Binder variants against a DUF488 family protein

The target was a DUF488 family protein from the Terrabacteria group.

Target sequence: MHEITIGRIWDTSPSPLVFRVLVDRLWPRGIAKVRAPWDEWIKDAAPSTELRQWYGHNPERFPVFRDRYWQELTAREHQEPLNQLVRRAETQPLMLLTATKETEWSHLPILRDFLREIGHDHRN

Starting minibinder: NNEEFYEDVFEEILYLAKQHRDEITEEDLEYIYERIRELWLENEGDGEVTDLFDETYPEVLEEFRSQ

Modelled complex:
Amino acid sequence: MHEITIGRIWDTSPSPLVFRVLVDRLWPRGIAKVRAPWDEWIKDAAPSTELRQWYGHNPERFPVFRDRYWQELTAREHQEPLNQLVRRAETQPLMLLTATKETEWSHLPILRDFLREIGHDHRN
Amino acid sequence: NNEEFYEDVFEEILYLAKQHRDEITEEDLEYIYERIRELWLENEGDGEVTDLFDETYPEVLEEFRSQ
């Protein structure tokens, strides 16, 4: 499995060697579809609307948010949004993108860790 | 196409406005929703819709009530 990195949509640099995926449920402000700086939008890998709204990007809630999001990912482990992400990371470096201002408190570190874990198990 | 893309964003704006329903009238809520929706469509700034809402809500409410 190739490297999986995370970043903000405005902080990424173009690279033909890195596959860039927006993993937010809501379309980001200020980006026209034809000018999107990512290769693919996979919104169904993002947290559910209910979980996102409950979390509200409140760092005090991050441990509970992490556990709940991990449960959502586990329930969808063998479904297409996650299978597609694993296949992309197996063929080239993958960069997960968000419009969230603070990526470390976003869902992206959790998704990255999950993909690394199921990608390791898949290689068995 | 673009309107279909933004439908979830507009629903989120409505959700955020409704969190203030104990503090505002229905007329306030409708104005806030439509005004912040317009601000979102102007395509200025970055961040999520929640950031836009938090930054603009107090001024939009005062704007309506001063009319």

All structures and binding effects described here were computed, and none was measured.

1. The first step changed binder tyrosine 15 to histidine and aspartate 51 to tryptophan. Tyr15, in helix 1, had rested against target Gln53, and Asp51, in helix 3, against target Lys101. The variant ranked worse, so the starting sequence remained the working design. No reliable binding arrangement emerged, and neither mutation could be blamed individually.

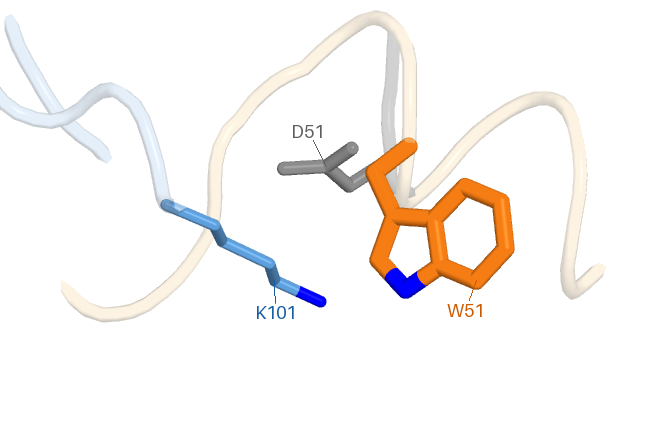
Aspartate 51 to tryptophan near target Lys101, overlaid on the earlier pose, with the old side chain gray, the new one orange and target residues blue. These views use one predicted model apiece and draw its polar contacts as dashes; only those that persist from model to model count as bonds in the text.

2. Aspartate 51 to tryptophan was next paired with leucine 52 to asparagine, replacing helix 3 residues that touched target Lys101 and Arg29, respectively. Predicted binding was reduced, and both were dropped. The binder's placement was uncertain. Suspicion fell on the bulky tryptophan shared with step 1, though it was never tested alone.

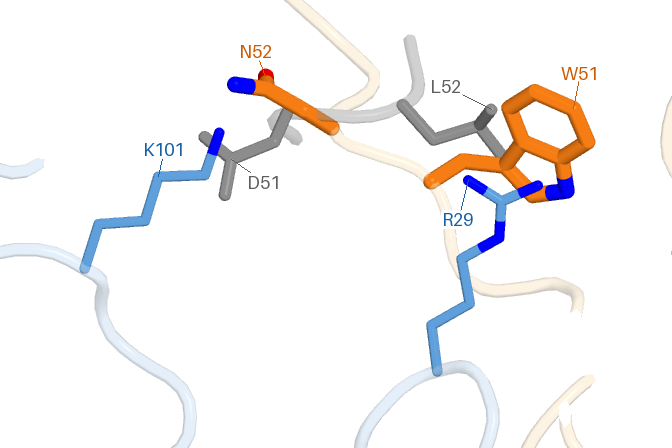
Aspartate 51 to tryptophan and leucine 52 to asparagine, overlaid on the earlier pose beside target Arg29 and Lys101.

3. In the loop between helices 2 and 3, this step changed asparagine 43 to aspartate and aspartate 46 to glutamate. Asn43 had hydrogen-bonded to the backbone of target Gly30, while Asp46 formed a salt bridge with target Arg8 and touched Trp10. Predicted affinity rose, and both mutations entered the working design. Glu46 kept the same partners, and Asp43 only grazed Gly30. Binder Val9 gained contact with target Trp27, and target Arg29 gained a salt bridge to binder Glu55 while losing a hydrogen bond to the backbone of binder Leu39. The benefit may have come from this wider resettling.

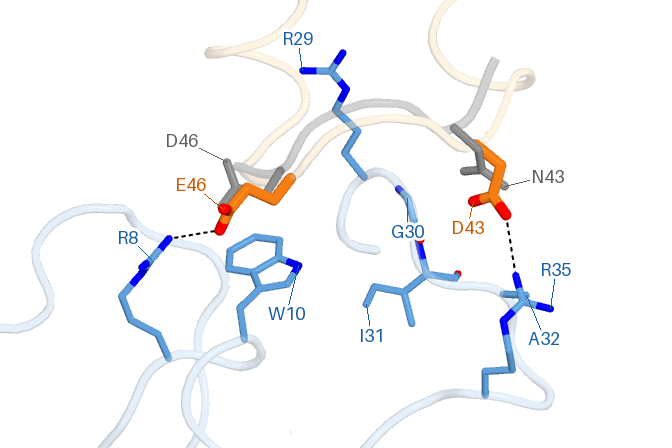
Asparagine 43 to aspartate and aspartate 46 to glutamate, with target Arg8, Trp10, Arg29 and Gly30.

4. Aspartate 8 to arginine came with glutamate 48 to leucine. Asp8, in helix 1, had formed a salt bridge with target Lys43. Loop residue Glu48 had touched target Ala99 and hydrogen-bonded to Thr100, close to the acidic Asp24. The pair ranked far worse and was discarded. There was no dependable model of the complex, but putting a positive charge opposite Lys43 was a plausible cause.

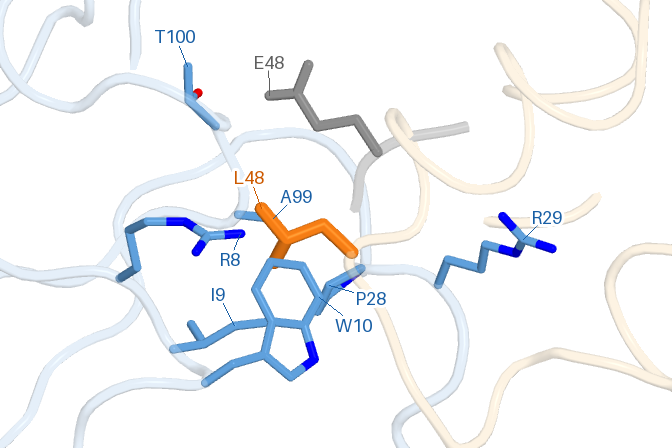
Glutamate 48 to leucine, overlaid on the earlier pose near target Arg29, Ala99 and Thr100.

5. Aspartate 54 to glutamate lengthened a helix 3 side chain that had no lasting contact with the target. Predicted binding was essentially unchanged, and Asp54 stayed. Glu54 found no partner either, which probably explained the indifference, although the salt bridge between binder Glu46 and target Arg8 disappeared.

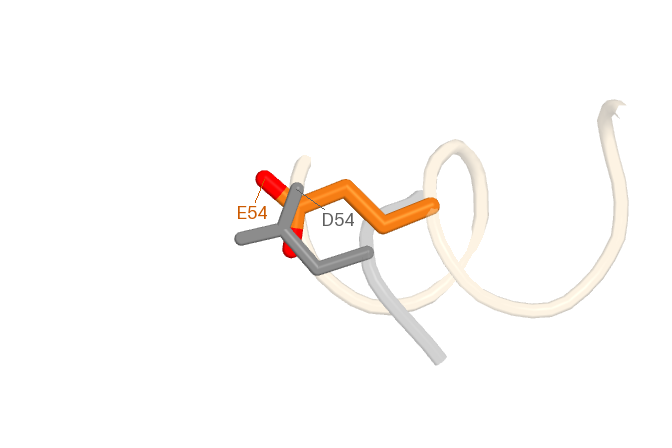
Aspartate 54 to glutamate, with no target residue near enough to draw.

6. Helix 1 received phenylalanine 5 to isoleucine and tyrosine 15 to alanine. Phe5 had lain against target Lys33 and Trp41, and Tyr15 against target Gln53. Predicted affinity rose sharply, and this became the working design. Ile5 kept both neighbors and also reached target Trp27, whereas Ala15 made no steady contact. Binder Trp40 picked up target Pro28, and binder Glu48 lost its hydrogen bond to target Thr100. The smaller, branched isoleucine may have fitted better by the target's tryptophans, but this step alone could not separate the mutations.

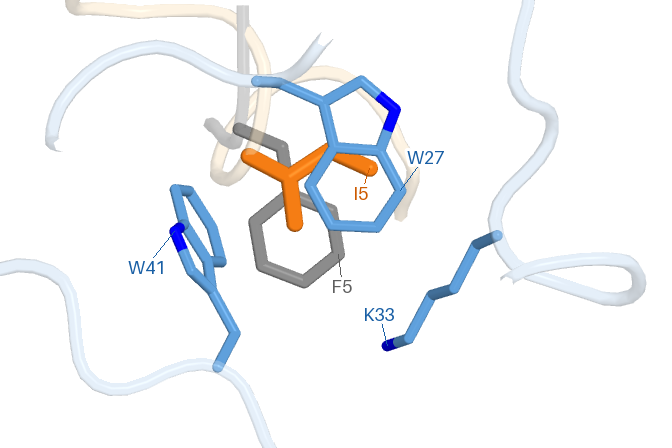
Phenylalanine 5 to isoleucine among target Trp27, Lys33 and Trp41.

7. Asparagine 2 to glutamate was combined with isoleucine 5 to tyrosine, both in helix 1. Asn2 had just brushed target Lys33, while Ile5 contacted target Trp27, Lys33 and Trp41. Predicted binding was greatly reduced, so neither was kept. Glu2 remained marginal, and Tyr5 kept the isoleucine's neighbors while adding a hydrogen bond to Lys33. However, binder Val9 lost target Trp27, binder Trp40 lost target Pro28, and the backbone hydrogen bond between binder Gly47 and target Arg29 broke. The larger ring may have displaced the binder.

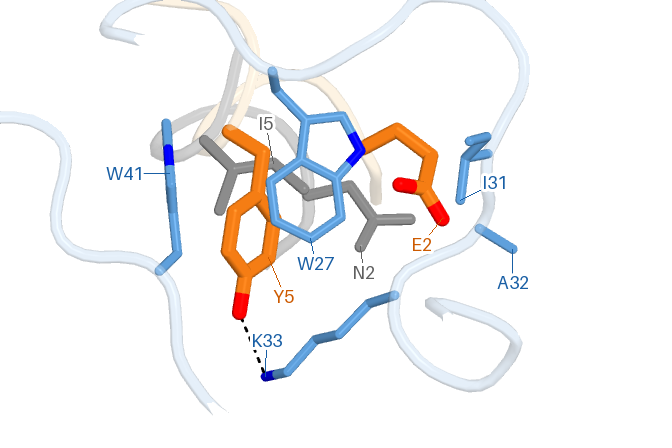
Asparagine 2 to glutamate and isoleucine 5 to tyrosine, with target Trp27, Lys33 and Trp41.

8. Glycine 45 to asparagine added a side chain where the loop lightly touched target Arg29 and Gly30. It was predicted to destabilize the complex strongly and was rejected. Asn45 merely skimmed Arg29, which gained hydrogen bonds to the backbones of binder Leu39 and Trp40 but lost a salt bridge with binder Asp43. Binder Val9 and Glu12 also lost their packing against target Trp27 and Leu26, respectively, suggesting that a disturbance in the loop had spread to helix 1.

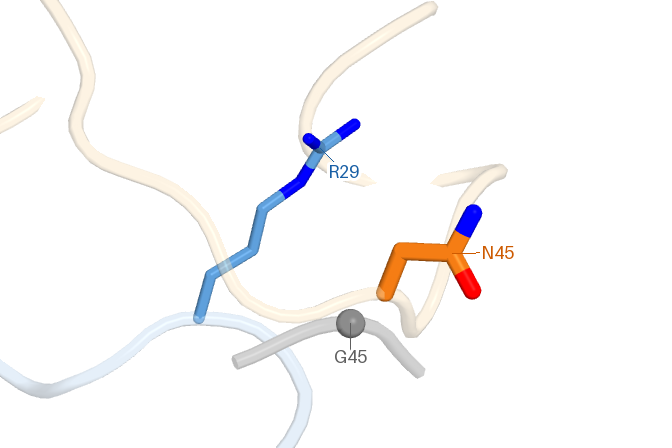
Glycine 45 to asparagine beside target Arg29.

9. Aspartate 8 to methionine and aspartate 51 to glutamate replaced residues that formed salt bridges with target Lys43 and Lys101, respectively. Predicted affinity fell steeply, and the working design stood. The variant could not be placed with confidence. Since glutamate preserved the charge at 51, losing the acid at 8 seemed the likelier cause, as in step 4.

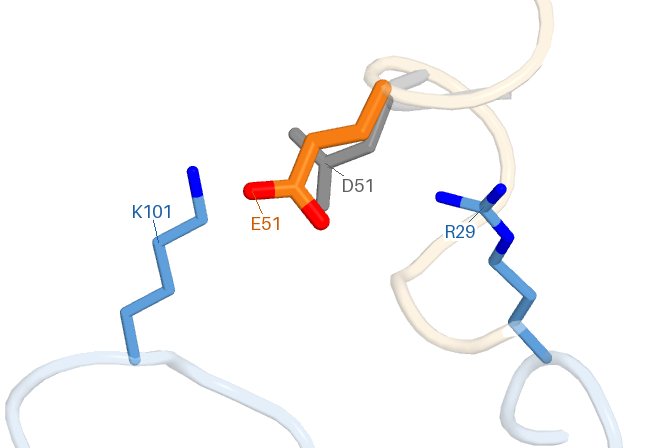
Aspartate 51 to glutamate, overlaid on the earlier pose with target Arg29 and Lys101.

10. Alanine 15 to tyrosine restored the starting residue where alanine had no stable target contact. The variant ranked better and became the working design. Tyr15 again lay against target Gln53, presumably covering surface that a methyl group could not reach. The binder now differed from that of step 3 only by Ile5, which tied the gain in step 6 to the isoleucine.

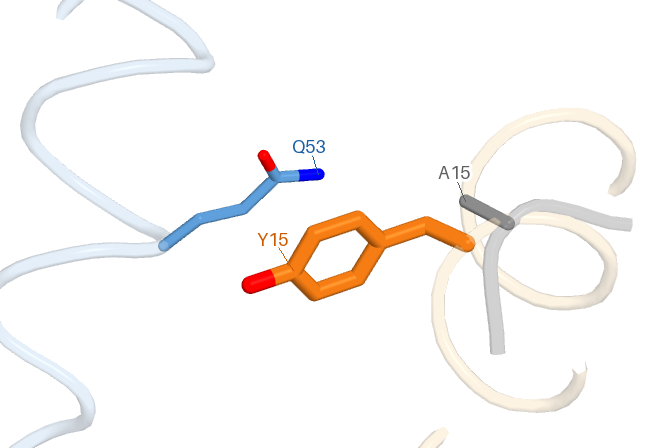
Alanine 15 to tyrosine next to target Gln53.

11. Tyrosine 15 to leucine was tried with glutamate 48 to threonine. Tyr15 had contacted target Gln53, and Glu48 had sat against target Ala99, near the like charge of Asp24. The ranking hardly moved, and the pair was not adopted. Leu15 scarcely reached Gln53, while Thr48 touched both Ala99 and Thr100 of the target. A loss at one site may have offset a gain at the other.

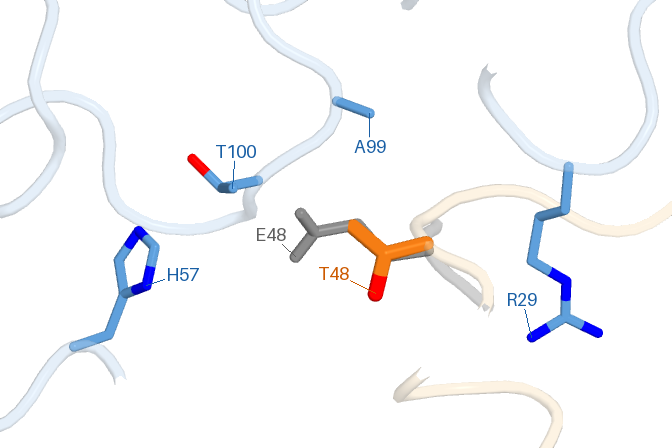
Glutamate 48 to threonine, with target Arg29, His57, Ala99 and Thr100.

12. Isoleucine 5 to tyrosine was then made alone, at the contact with target Trp27, Lys33 and Trp41. Predicted affinity fell, so Ile5 stayed. Tyr5 touched the same residues, and binder Asp8 gained contact with target Arg25. The contacts did not explain the drop, but alongside the phenylalanine result it suggested that aromatic rings fitted this site poorly.

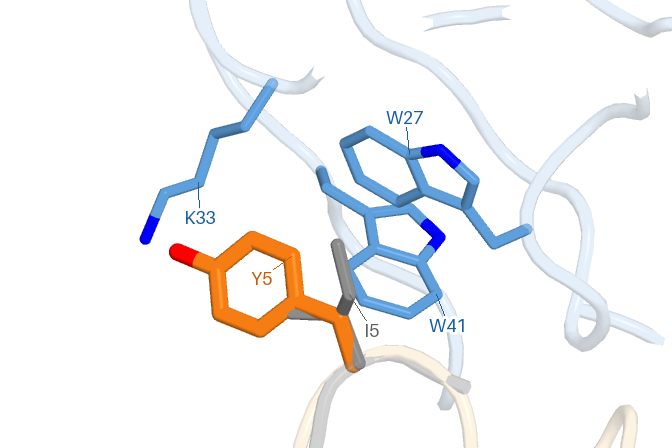
Isoleucine 5 to tyrosine among target Trp27, Lys33 and Trp41.

13. Glutamate 48 to threonine, by itself, replaced the loop acid lying against target Ala99 and near Asp24. Predicted binding improved, and Thr48 joined the working design. It nestled against target Ala99 and Thr100, although binder Asp43 lost some packing with target Arg29. A short, neutral side chain probably relieved repulsion from Asp24, and the result supported the idea of offsetting effects in step 11.

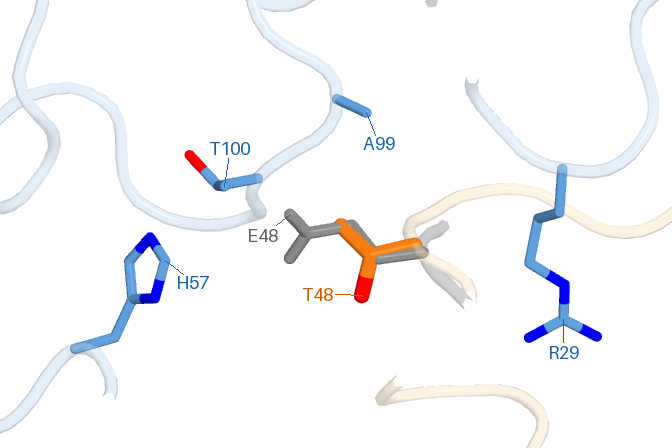
Glutamate 48 to threonine near target Arg29, His57, Ala99 and Thr100.

14. Tyrosine 15 to methionine accompanied valine 49 to aspartate. Tyr15 had leaned on target Gln53, and Val49, in helix 3, had made glancing contact with target Leu26. This variant ranked far worse and was set aside. Its binding geometry was unresolved. Losing the ring could have contributed, as could the cost of placing a charge in hydrophobic surroundings.

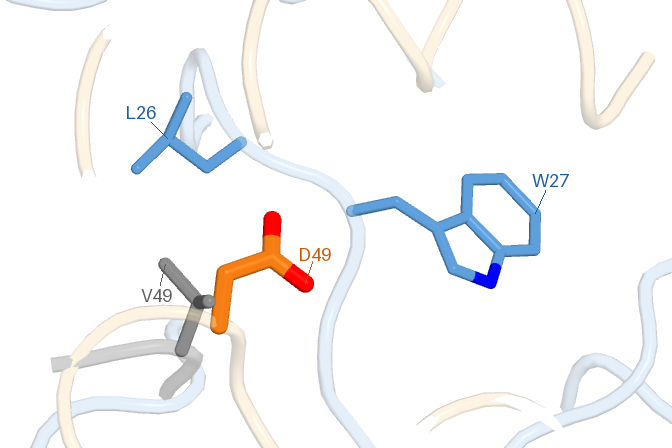
Valine 49 to aspartate, overlaid on the earlier pose by target Leu26 and Trp27.

15. Glycine 45 to aspartate altered the loop position that brushed target Arg29 and Gly30. Predicted binding stayed about level, and glycine was retained. Asp45 lay against Arg29 and formed a salt bridge with it, while binder Asp43 regained its packing there. The charge pairing may have repaid a cost of adding a side chain, something the similarly sized but neutral asparagine could not do.

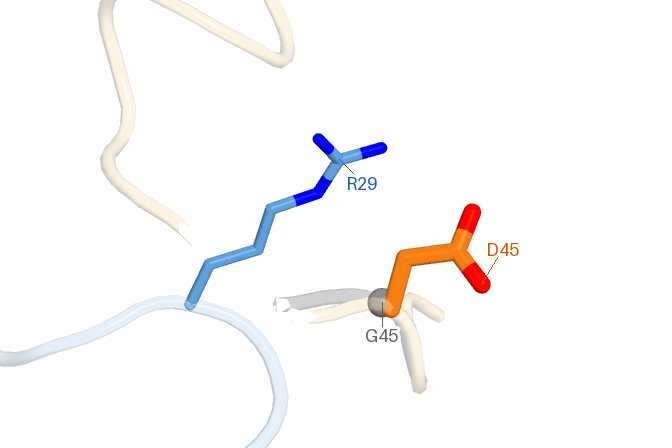
Glycine 45 to aspartate beside target Arg29.

16. Isoleucine 5 to aspartate put an acid where the binder met target Trp27, Lys33 and Trp41. The variant ranked about the same, leaving Ile5 in place. Asp5 lost Trp27, kept Trp41 and formed a salt bridge with Lys33, apparently trading hydrophobic contact for a charge pair of similar value.

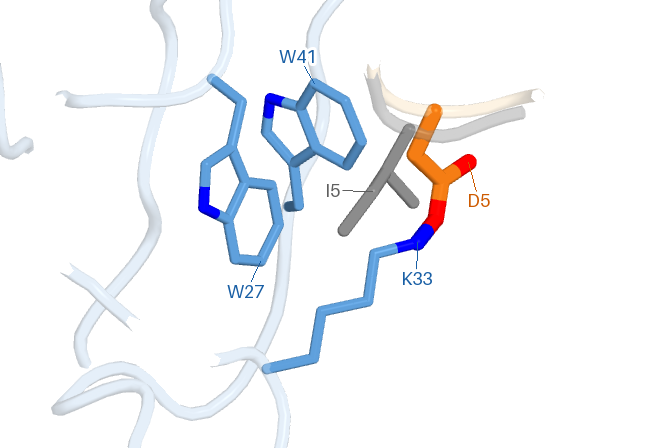
Isoleucine 5 to aspartate, with target Trp27, Lys33 and Trp41.

The best design was that of step 13, which ranked far better than the start and had a confidently predicted interface. It carried phenylalanine 5 to isoleucine, asparagine 43 to aspartate, aspartate 46 to glutamate and glutamate 48 to threonine.

Final sequence: NNEEIYEDVFEEILYLAKQHRDEITEEDLEYIYERIRELWLEDEGEGTVTDLFDETYPEVLEEFRSQ

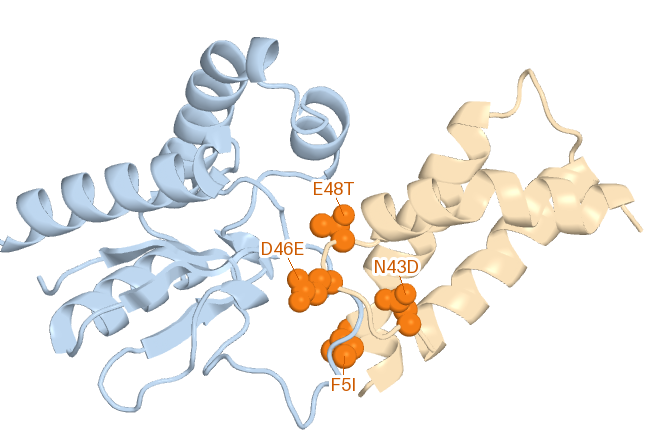
The whole final complex, with the target pale blue, the binder pale orange and side chains differing from the start as orange spheres.

Overall, the predictions favored acids facing the target's basic residues: binder Asp8 with Lys43, Glu12 with Arg52, Glu46 with Arg8, and Asp43 and Glu55 with Arg29. Binder Tyr6, Val9 and Trp40 covered the target's hydrophobic stretch from Leu26 to Pro28, while binder Leu52 and the Gly47 backbone helped hold Arg29. The preferred binder had isoleucine at 5 (aspartate did about as well), tyrosine at 15 against target Gln53, and a small, neutral threonine at 48 near target Asp24. The predictions argued against aromatic rings at 5 and asparagine at 45. Removing the acid at 8, or introducing aspartate at 49 or tryptophan at 51, also looked unfavorable, though these were seen only alongside other mutations.